The target, a bacterial HigB family toxin from a type II toxin-antitoxin system: MHWYRTLKSAQVGSFAELRALFPSADQVGSLTVFNIGGNTARLIAAVHYNRQKVYIRAVLTHAEYDKGAWKE

The starting binder, a nanobody: EVQLVESGGGLVQAGGFLRLSCELRGSILSESNIAWFRQAPGKEREFVAGMFGLEVYMEFVKGRFTISRDNAKSTVYLQMSSLKPEDTAIYFCARRPRHGIATSAADAEYWGRGTQVTVSS

Here is the predicted structure of the unmutated complex.
């Protein structure tokens, strides 16, 4: 699944709309967490809905994600 | 035969700017996912920014680098500003598949030869 193609085609304007397309997505502060690669990785990004831009902070294993360093 | 030809690298002082170009030959740019990666000495190639129907950036270049394209010239650009010594690297453009993880270098279908960017302090 191509999370970025789905985001573009749907013109998602909010996290609520994003979650309709990605039910396992989570919002942590200003960051959105996606499960990607068939649940093998977590992609952590700031999604700018009105400008169609994405700023990726990290792509982490589940172990790295659970440590929480990406929140800093 | 798909080819990617980078240009625009050079030596620049910290705080300066450069515009990198990546010309795609042998394929249609508007149907291609093109990304910029960089490789500093002793490090692995890392994703910088990509044109995947929308603009995707690593957070460490936010506000400093802008990706764009000109379909008529079959070229993707990386406009770099507020350059820092840690941006020193060989910059590669790559054509990526339409699926997979956007930031993965391992999934790239084609690579250019790279263009050196050196930022002096």

The site combines a target strand, spanning Gln52 to Arg57, with a helix carrying Tyr4. The binder's CDR2 loop pairs with the strand through backbone hydrogen bonds, while CDR3 reaches the target's N-terminal residues and Ile36. All structures and effects on binding described here are inferred by computation, not observed in experiments.

Residues are numbered sequentially along each chain, not by an antibody scheme. Every replacement is made in the working design, meaning the best binder so far.

What happens on changing methionine 58 to phenylalanine in CDR2? The variant ranks worse. Met58 rests against target Ile56, and with phenylalanine the binder cannot be placed reliably. A flexible chain may fit here more easily than a rigid ring.

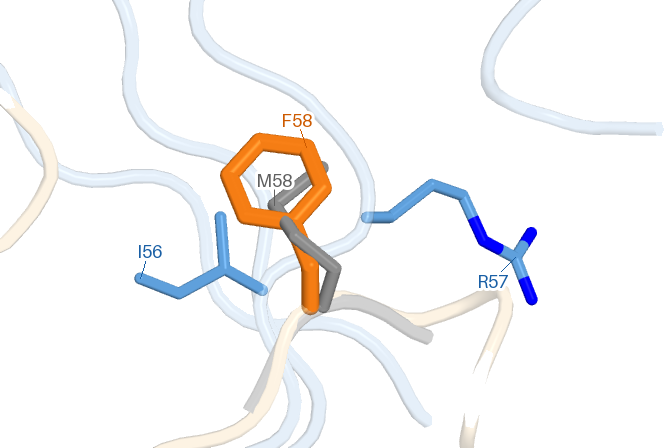
Methionine 58 to phenylalanine near target Ile56 and Arg57, with the old side chain gray, the new one orange and target residues blue. Only one of the repeated predictions is pictured each time, with dashes for its possible hydrogen bonds; the text counts only contacts that most of the models share.

How does tyrosine 57 to tryptophan in CDR2 fare with arginine 98 to asparagine in CDR3? Predicted affinity is far lower. Tyr57 lies against target Tyr55 and pairs its backbone with target Val54 and Ile56, while Arg98 has backbone hydrogen bonds with target His2, Tyr4 and Arg5. The variant's pose is uncertain, and either replacement could be responsible.

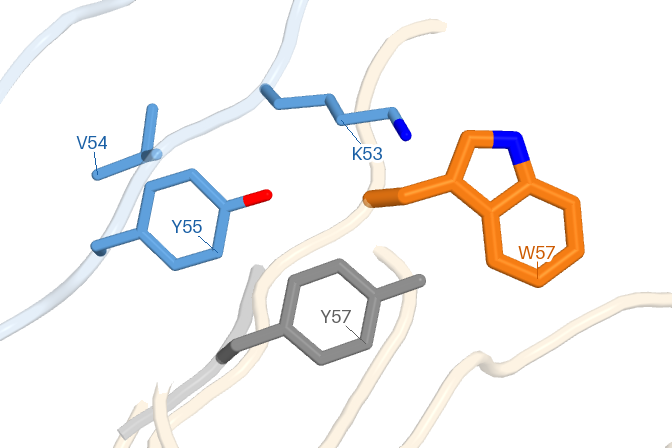
Tyrosine 57 to tryptophan, laid onto the earlier pose beside target Lys53, Val54 and Tyr55.

What about tyrosine 57 to lysine with arginine 98 to tyrosine? The calculation strongly disfavors the pair. It yields no dependable structure, so the cost of losing the ring beside target Tyr55 cannot be separated from that of altering CDR3.

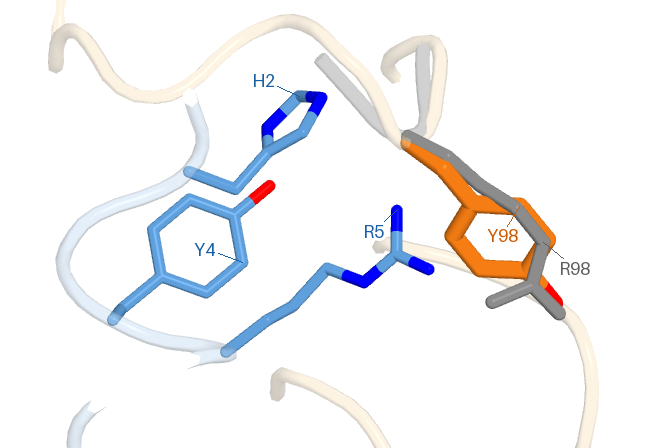
Arginine 98 to tyrosine, laid onto the earlier pose beside target His2, Tyr4 and Arg5.

Within CDR2, what follows from phenylalanine 52 to leucine and glutamate 55 to aspartate? The predicted effect is negative. Phe52 touches target Tyr4, and Glu55 forms a salt bridge with target Lys53. The smaller side chains might not reach as well, but the new pose is too doubtful to tell.

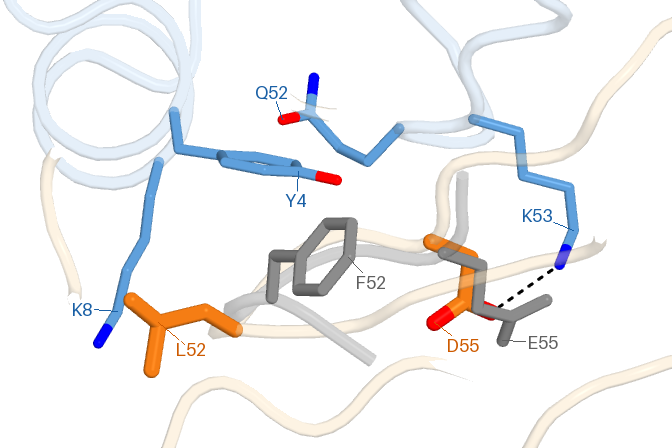
Phenylalanine 52 to leucine and glutamate 55 to aspartate, near target Tyr4 and Lys53.

How does CDR2 respond to glycine 53 to threonine plus valine 56 to asparagine? This variant ranks far worse. Gly53 has a backbone hydrogen bond to target Lys8, and Val56 meets target Ile56. No clear pose emerges; lost backbone freedom and a polar amide on a hydrophobic surface are both plausible causes.

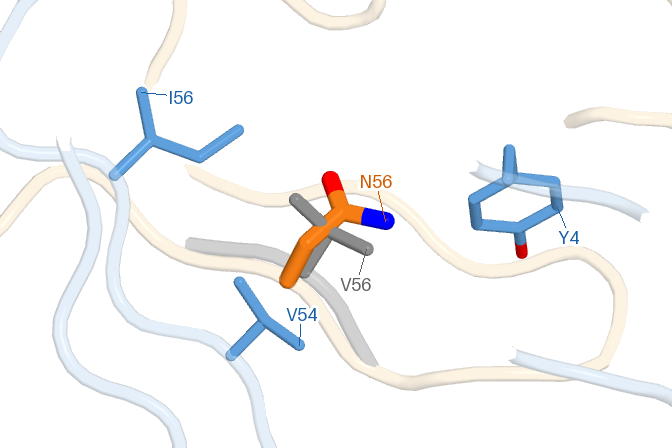
Valine 56 to asparagine, with target Tyr4, Val54 and Ile56.

What does tyrosine 57 to tryptophan do alone? Predicted affinity is again much lower. This replacement is enough to leave the binder without a reliable pose, suggesting that the position beside target Tyr55 needs more than aromatic character. The larger ring may disturb the strand pairing.

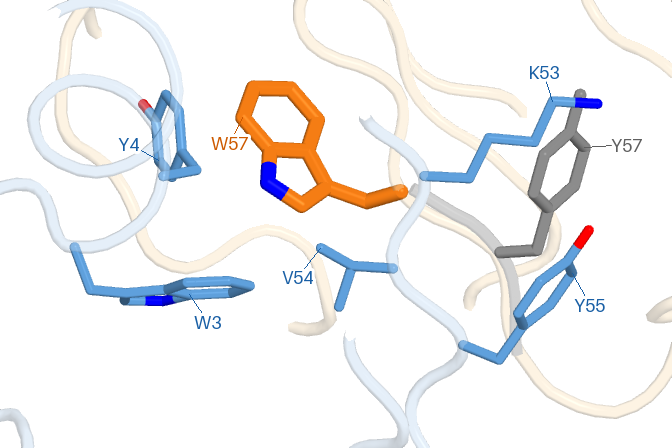
Tyrosine 57 to tryptophan, overlaid on the earlier pose with target Trp3, Tyr4 and Lys53 to Tyr55.

Where does glutamate 55 to isoleucine with tyrosine 57 to arginine rank? It ranks far worse than the working design. Both original residues pair with the target strand, and the new arrangement is unresolved. Removing an acid and adding a positive charge near target Lys53 could be unfavorable.

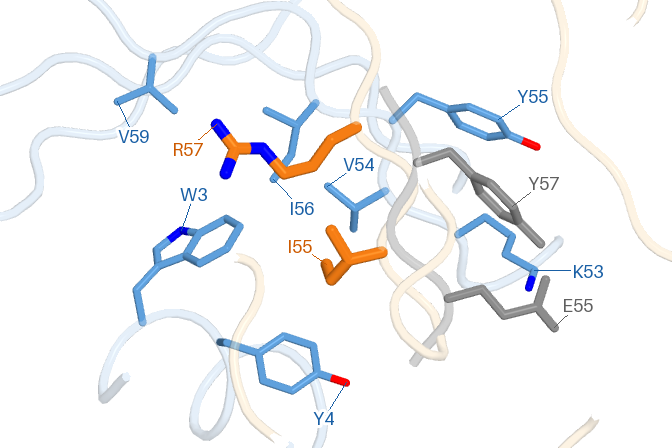
Glutamate 55 to isoleucine and tyrosine 57 to arginine, along target Lys53 to Ile56.

What comes of methionine 58 to leucine together with glycine 100 to leucine in CDR3? The predicted effect is strongly negative. Met58 contacts target Ile56, whereas Gly100 only grazes target His2 and Tyr4. Without a trustworthy model of the variant, the contacts do not explain the loss.

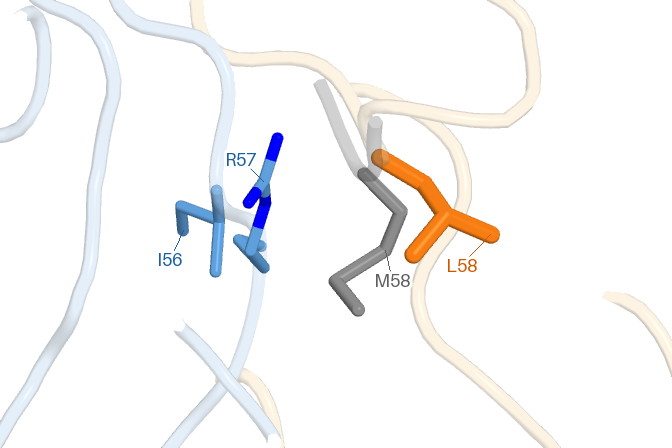
Methionine 58 to leucine, beside target Ile56 and Arg57.

How do glycine 53 to tyrosine and glutamate 55 to serine fare? They are disfavored by the calculation. Tyrosine adds bulk where the binder approached target Lys8, and serine cannot form a salt bridge with target Lys53. The pose is uncertain, and neither effect is isolated.

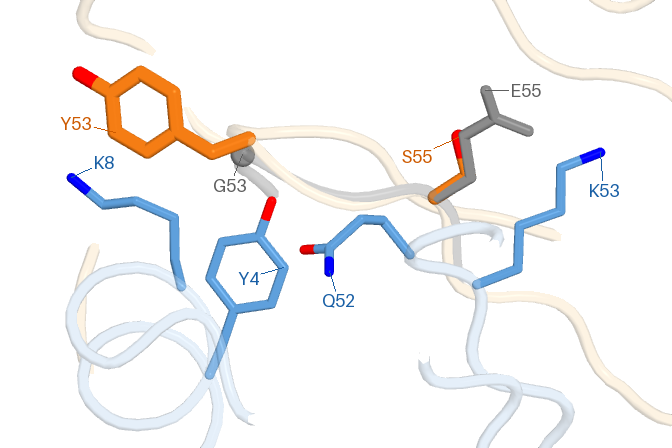
Glycine 53 to tyrosine and glutamate 55 to serine, near target Lys8 and Lys53.

In CDR3, what is the effect of histidine 99 to arginine with alanine 102 to serine? The ranking is about the same, so neither is kept. Arg99 trades packing against target His2 for a backbone hydrogen bond with target Arg5, and Ser102 gives up contact with target Tyr4. The binder shifts, and its Asn33 bonds to target Lys8, while its Arg98 and Ile101 lose target His2 and Ile36, respectively. Gains and losses appear to cancel.

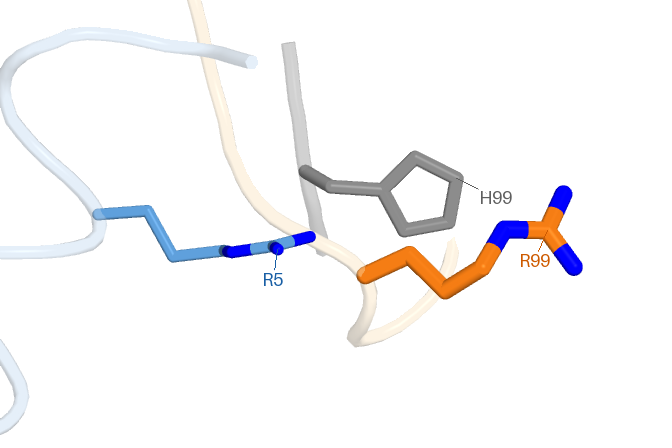
Histidine 99 to arginine near target Arg5, with the old binder laid onto the new pose.

What if the only replacement is arginine 98 to threonine? Predicted affinity is essentially unchanged, and arginine stays. Thr98 retains backbone hydrogen bonds with target His2 and Tyr4 but loses Arg5, while binder Pro97 gains one with target Tyr4. The long, charged side chain seems dispensable.

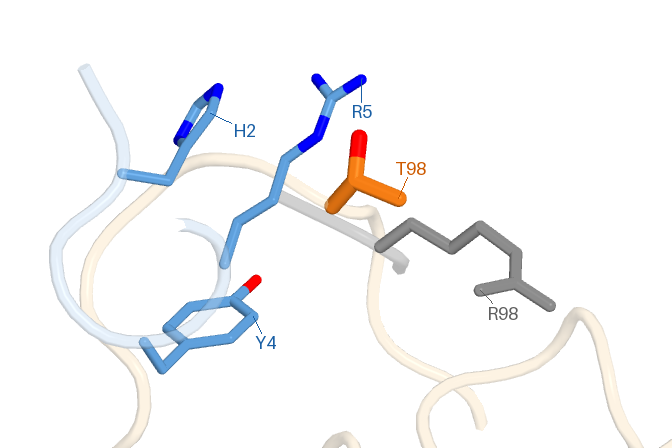
Arginine 98 to threonine, with target His2, Tyr4 and Arg5.

How does the design take valine 56 to serine and tyrosine 57 to alanine? The modelled interface deteriorates sharply. No convincing pose remains, perhaps because these small residues offer little of the surface that covered target Ile56 and Tyr55.

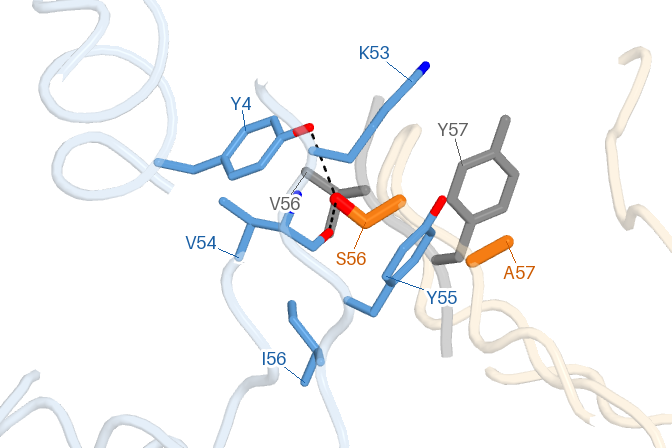
Valine 56 to serine and tyrosine 57 to alanine, along target Lys53 to Ile56.

What does glutamate 55 to tyrosine do? The predicted effect is roughly neutral, and the starting sequence remains the working design. Tyr55 loses the salt bridge but still leans on target Lys53, and its backbone pairs with target Gln52 as well as Val54. Binder Leu54 loses target Tyr4, and binder Arg98 loses target His2. The charge at position 55 appears not to be essential.

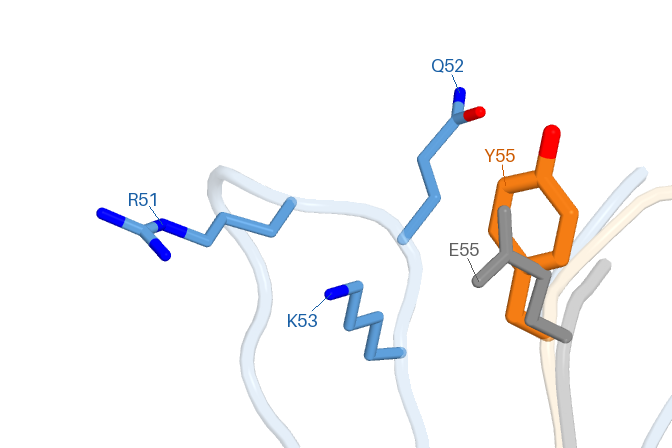
Glutamate 55 to tyrosine, beside target Arg51, Gln52 and Lys53.

What results from leucine 54 to phenylalanine in CDR2 with glycine 100 to isoleucine? The modelled interface improves, and both enter the working design. Where Leu54 touched target Tyr4 and Gln52, Phe54 nestles among target Val12, Val47, Tyr49, Gln52, Lys53 and Val54. Ile100 has no lasting contact, so the ring's fit in this largely hydrophobic patch is the likelier cause, though it is not tested alone.

The pose also shifts. Binder framework residue Phe47 reaches target Ile56, and binder Glu55 loses its salt bridge but gains backbone pairing with target Gln52. Binder Arg98 and Ile101 release target His2 and Ile36, respectively.

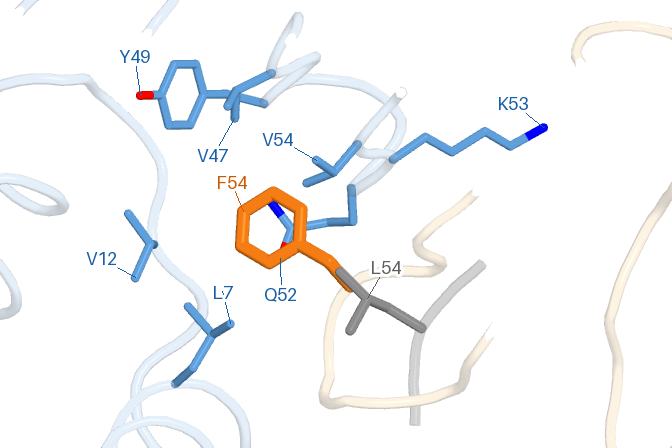
Leucine 54 to phenylalanine, among target Val12, Val47, Tyr49 and Gln52 to Val54.

On this background, how do glycine 53 to serine and tyrosine 57 to arginine fare? Predicted affinity is far lower. Gly53 now only brushes target Lys8, while Tyr57 still pairs with the strand and lies against target Tyr55. The variant cannot be placed with confidence, like each earlier one lacking Tyr57, which casts suspicion on that replacement.

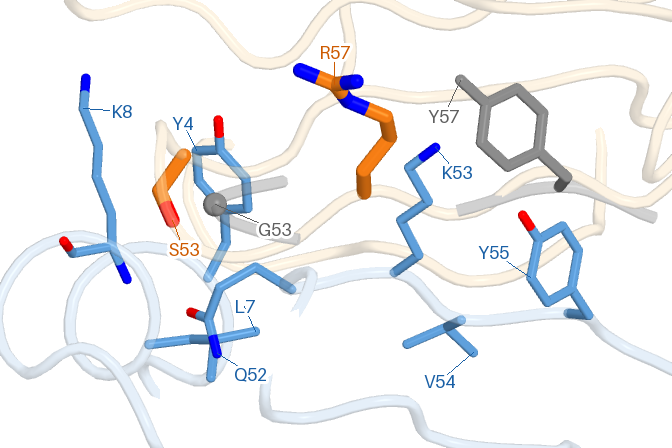
Glycine 53 to serine and tyrosine 57 to arginine, laid onto the earlier pose near target Lys8 and Tyr55.

What about valine 56 to tryptophan with threonine 103 to isoleucine in CDR3? The variant ranks better, and both are carried forward. Trp56 keeps valine's contacts with target Val54 and Ile56 and extends to Phe34. Thr103 scarcely reached the target, but Ile103 meets its Ile36, Leu43 and Val59. Binder Tyr57 also gains target Lys53, and binder Ile101 regains target Ile36. Both replacements plausibly bury more hydrophobic surface, though their shares are unknown.

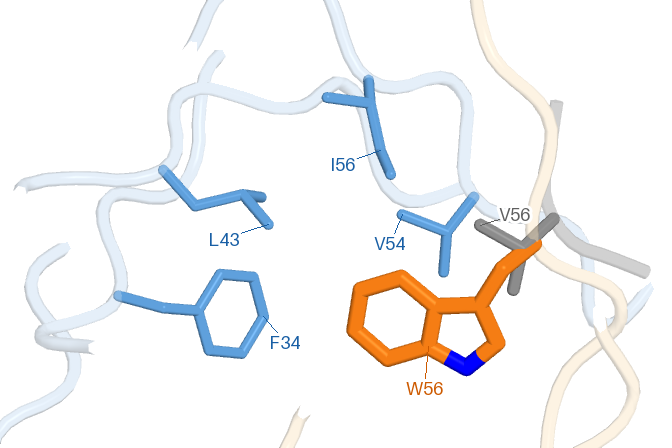
Valine 56 to tryptophan, with target Phe34, Leu43, Val54 and Ile56.

How does arginine 96 to methionine in CDR3 affect the design? The predicted effect is positive, and Met96 joins the working design. Neither residue touches the target consistently, so direct contacts do not explain the gain. Elsewhere, binder Phe54 adds target Ser9, and binder Ile103 exchanges target Ile36 for Ile56, which may reflect a subtle rearrangement of the loops.

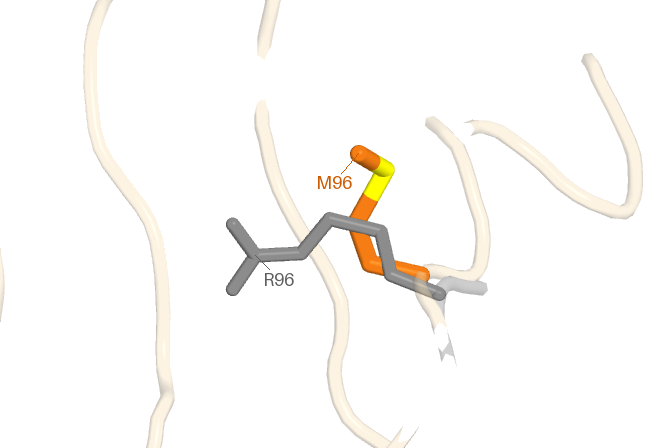
Arginine 96 to methionine, with no target residue close enough to draw.

What happens with glutamate 31 to phenylalanine in CDR1 and arginine 98 to tyrosine? The calculation disfavors this variant. Glu31 rests on target Tyr4, whereas Phe31 merely skims target Arg5. Tyr98 settles against target His2 and Tyr4, where arginine had only a glancing contact with Tyr4. Binder Ile103 regains target Ile36, but binder Phe54 loses target Ser9. These mixed changes single out no cause.

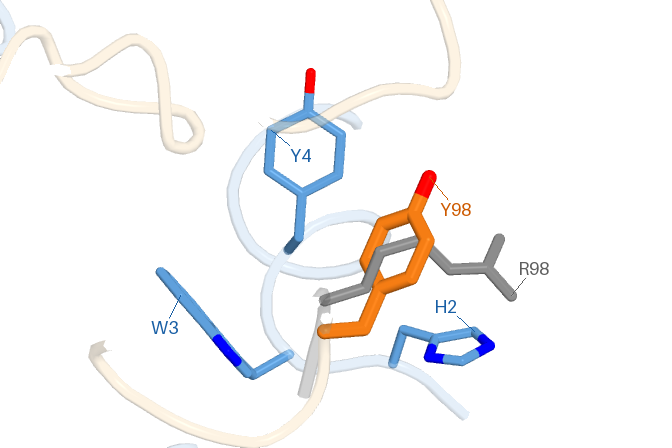
Arginine 98 to tyrosine, beside target His2, Trp3 and Tyr4.

What is the effect of tryptophan 56 to serine? The variant ranks far worse. Trp56 spans target Phe34, Leu43, Val54 and Ile56, while serine hardly reaches Val54, and binder Phe54 also loses target Ser9. As a lone replacement, this supports the value of a large hydrophobic side chain at position 56.

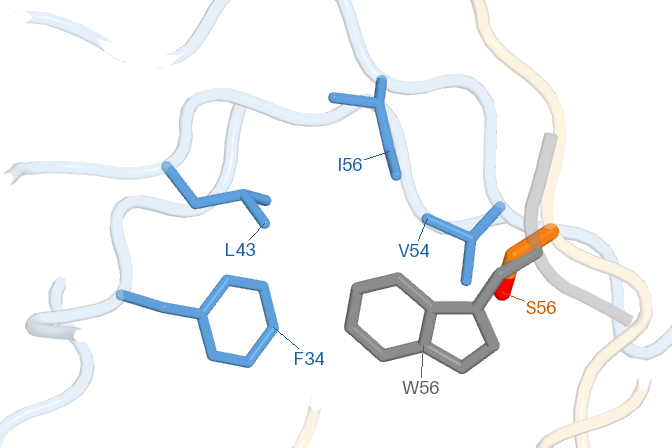
Tryptophan 56 to serine, with target Phe34, Leu43, Val54 and Ile56.

The best design overall carries leucine 54 to phenylalanine, valine 56 to tryptophan, arginine 96 to methionine, glycine 100 to isoleucine and threonine 103 to isoleucine. It ranks far better than the start, and its interface is predicted with confidence.

Its sequence is: EVQLVESGGGLVQAGGFLRLSCELRGSILSESNIAWFRQAPGKEREFVAGMFGFEWYMEFVKGRFTISRDNAKSTVYLQMSSLKPEDTAIYFCARMPRHIIAISAADAEYWGRGTQVTVSS

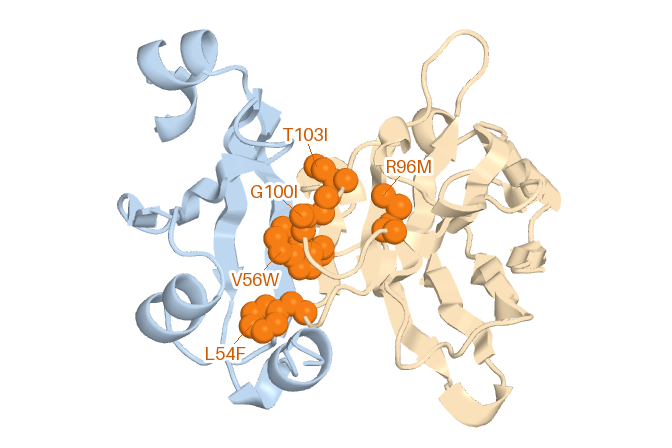
The whole final complex, with the target pale blue, the binder pale orange and side chains that differ from the start as orange spheres.

Against this target, the predictions favor a binder whose CDR2 pairs with the target strand through the backbones of positions 55, 57 and 59, with hydrophobic side chains filling the surface alongside. They favor aromatic Phe54 by target Val12, Val47 and Tyr49, bulky Trp56 over target Phe34 and Leu43, and aliphatic Ile101 and Ile103 on the adjoining nonpolar patch. Methionine is preferred to arginine at binder position 96, apparently for indirect reasons.

The favored design also retains Tyr57 against target Tyr55, Met58 against target Ile56, and the untested salt bridge from Glu59 to target Arg57. Binder positions 55 and 98 each tolerate an uncharged residue in the starting design. The changes to avoid, by these predictions, are a small polar residue at 56, phenylalanine at 58 and replacement of Tyr57, since every variant lacking that tyrosine ranks far worse.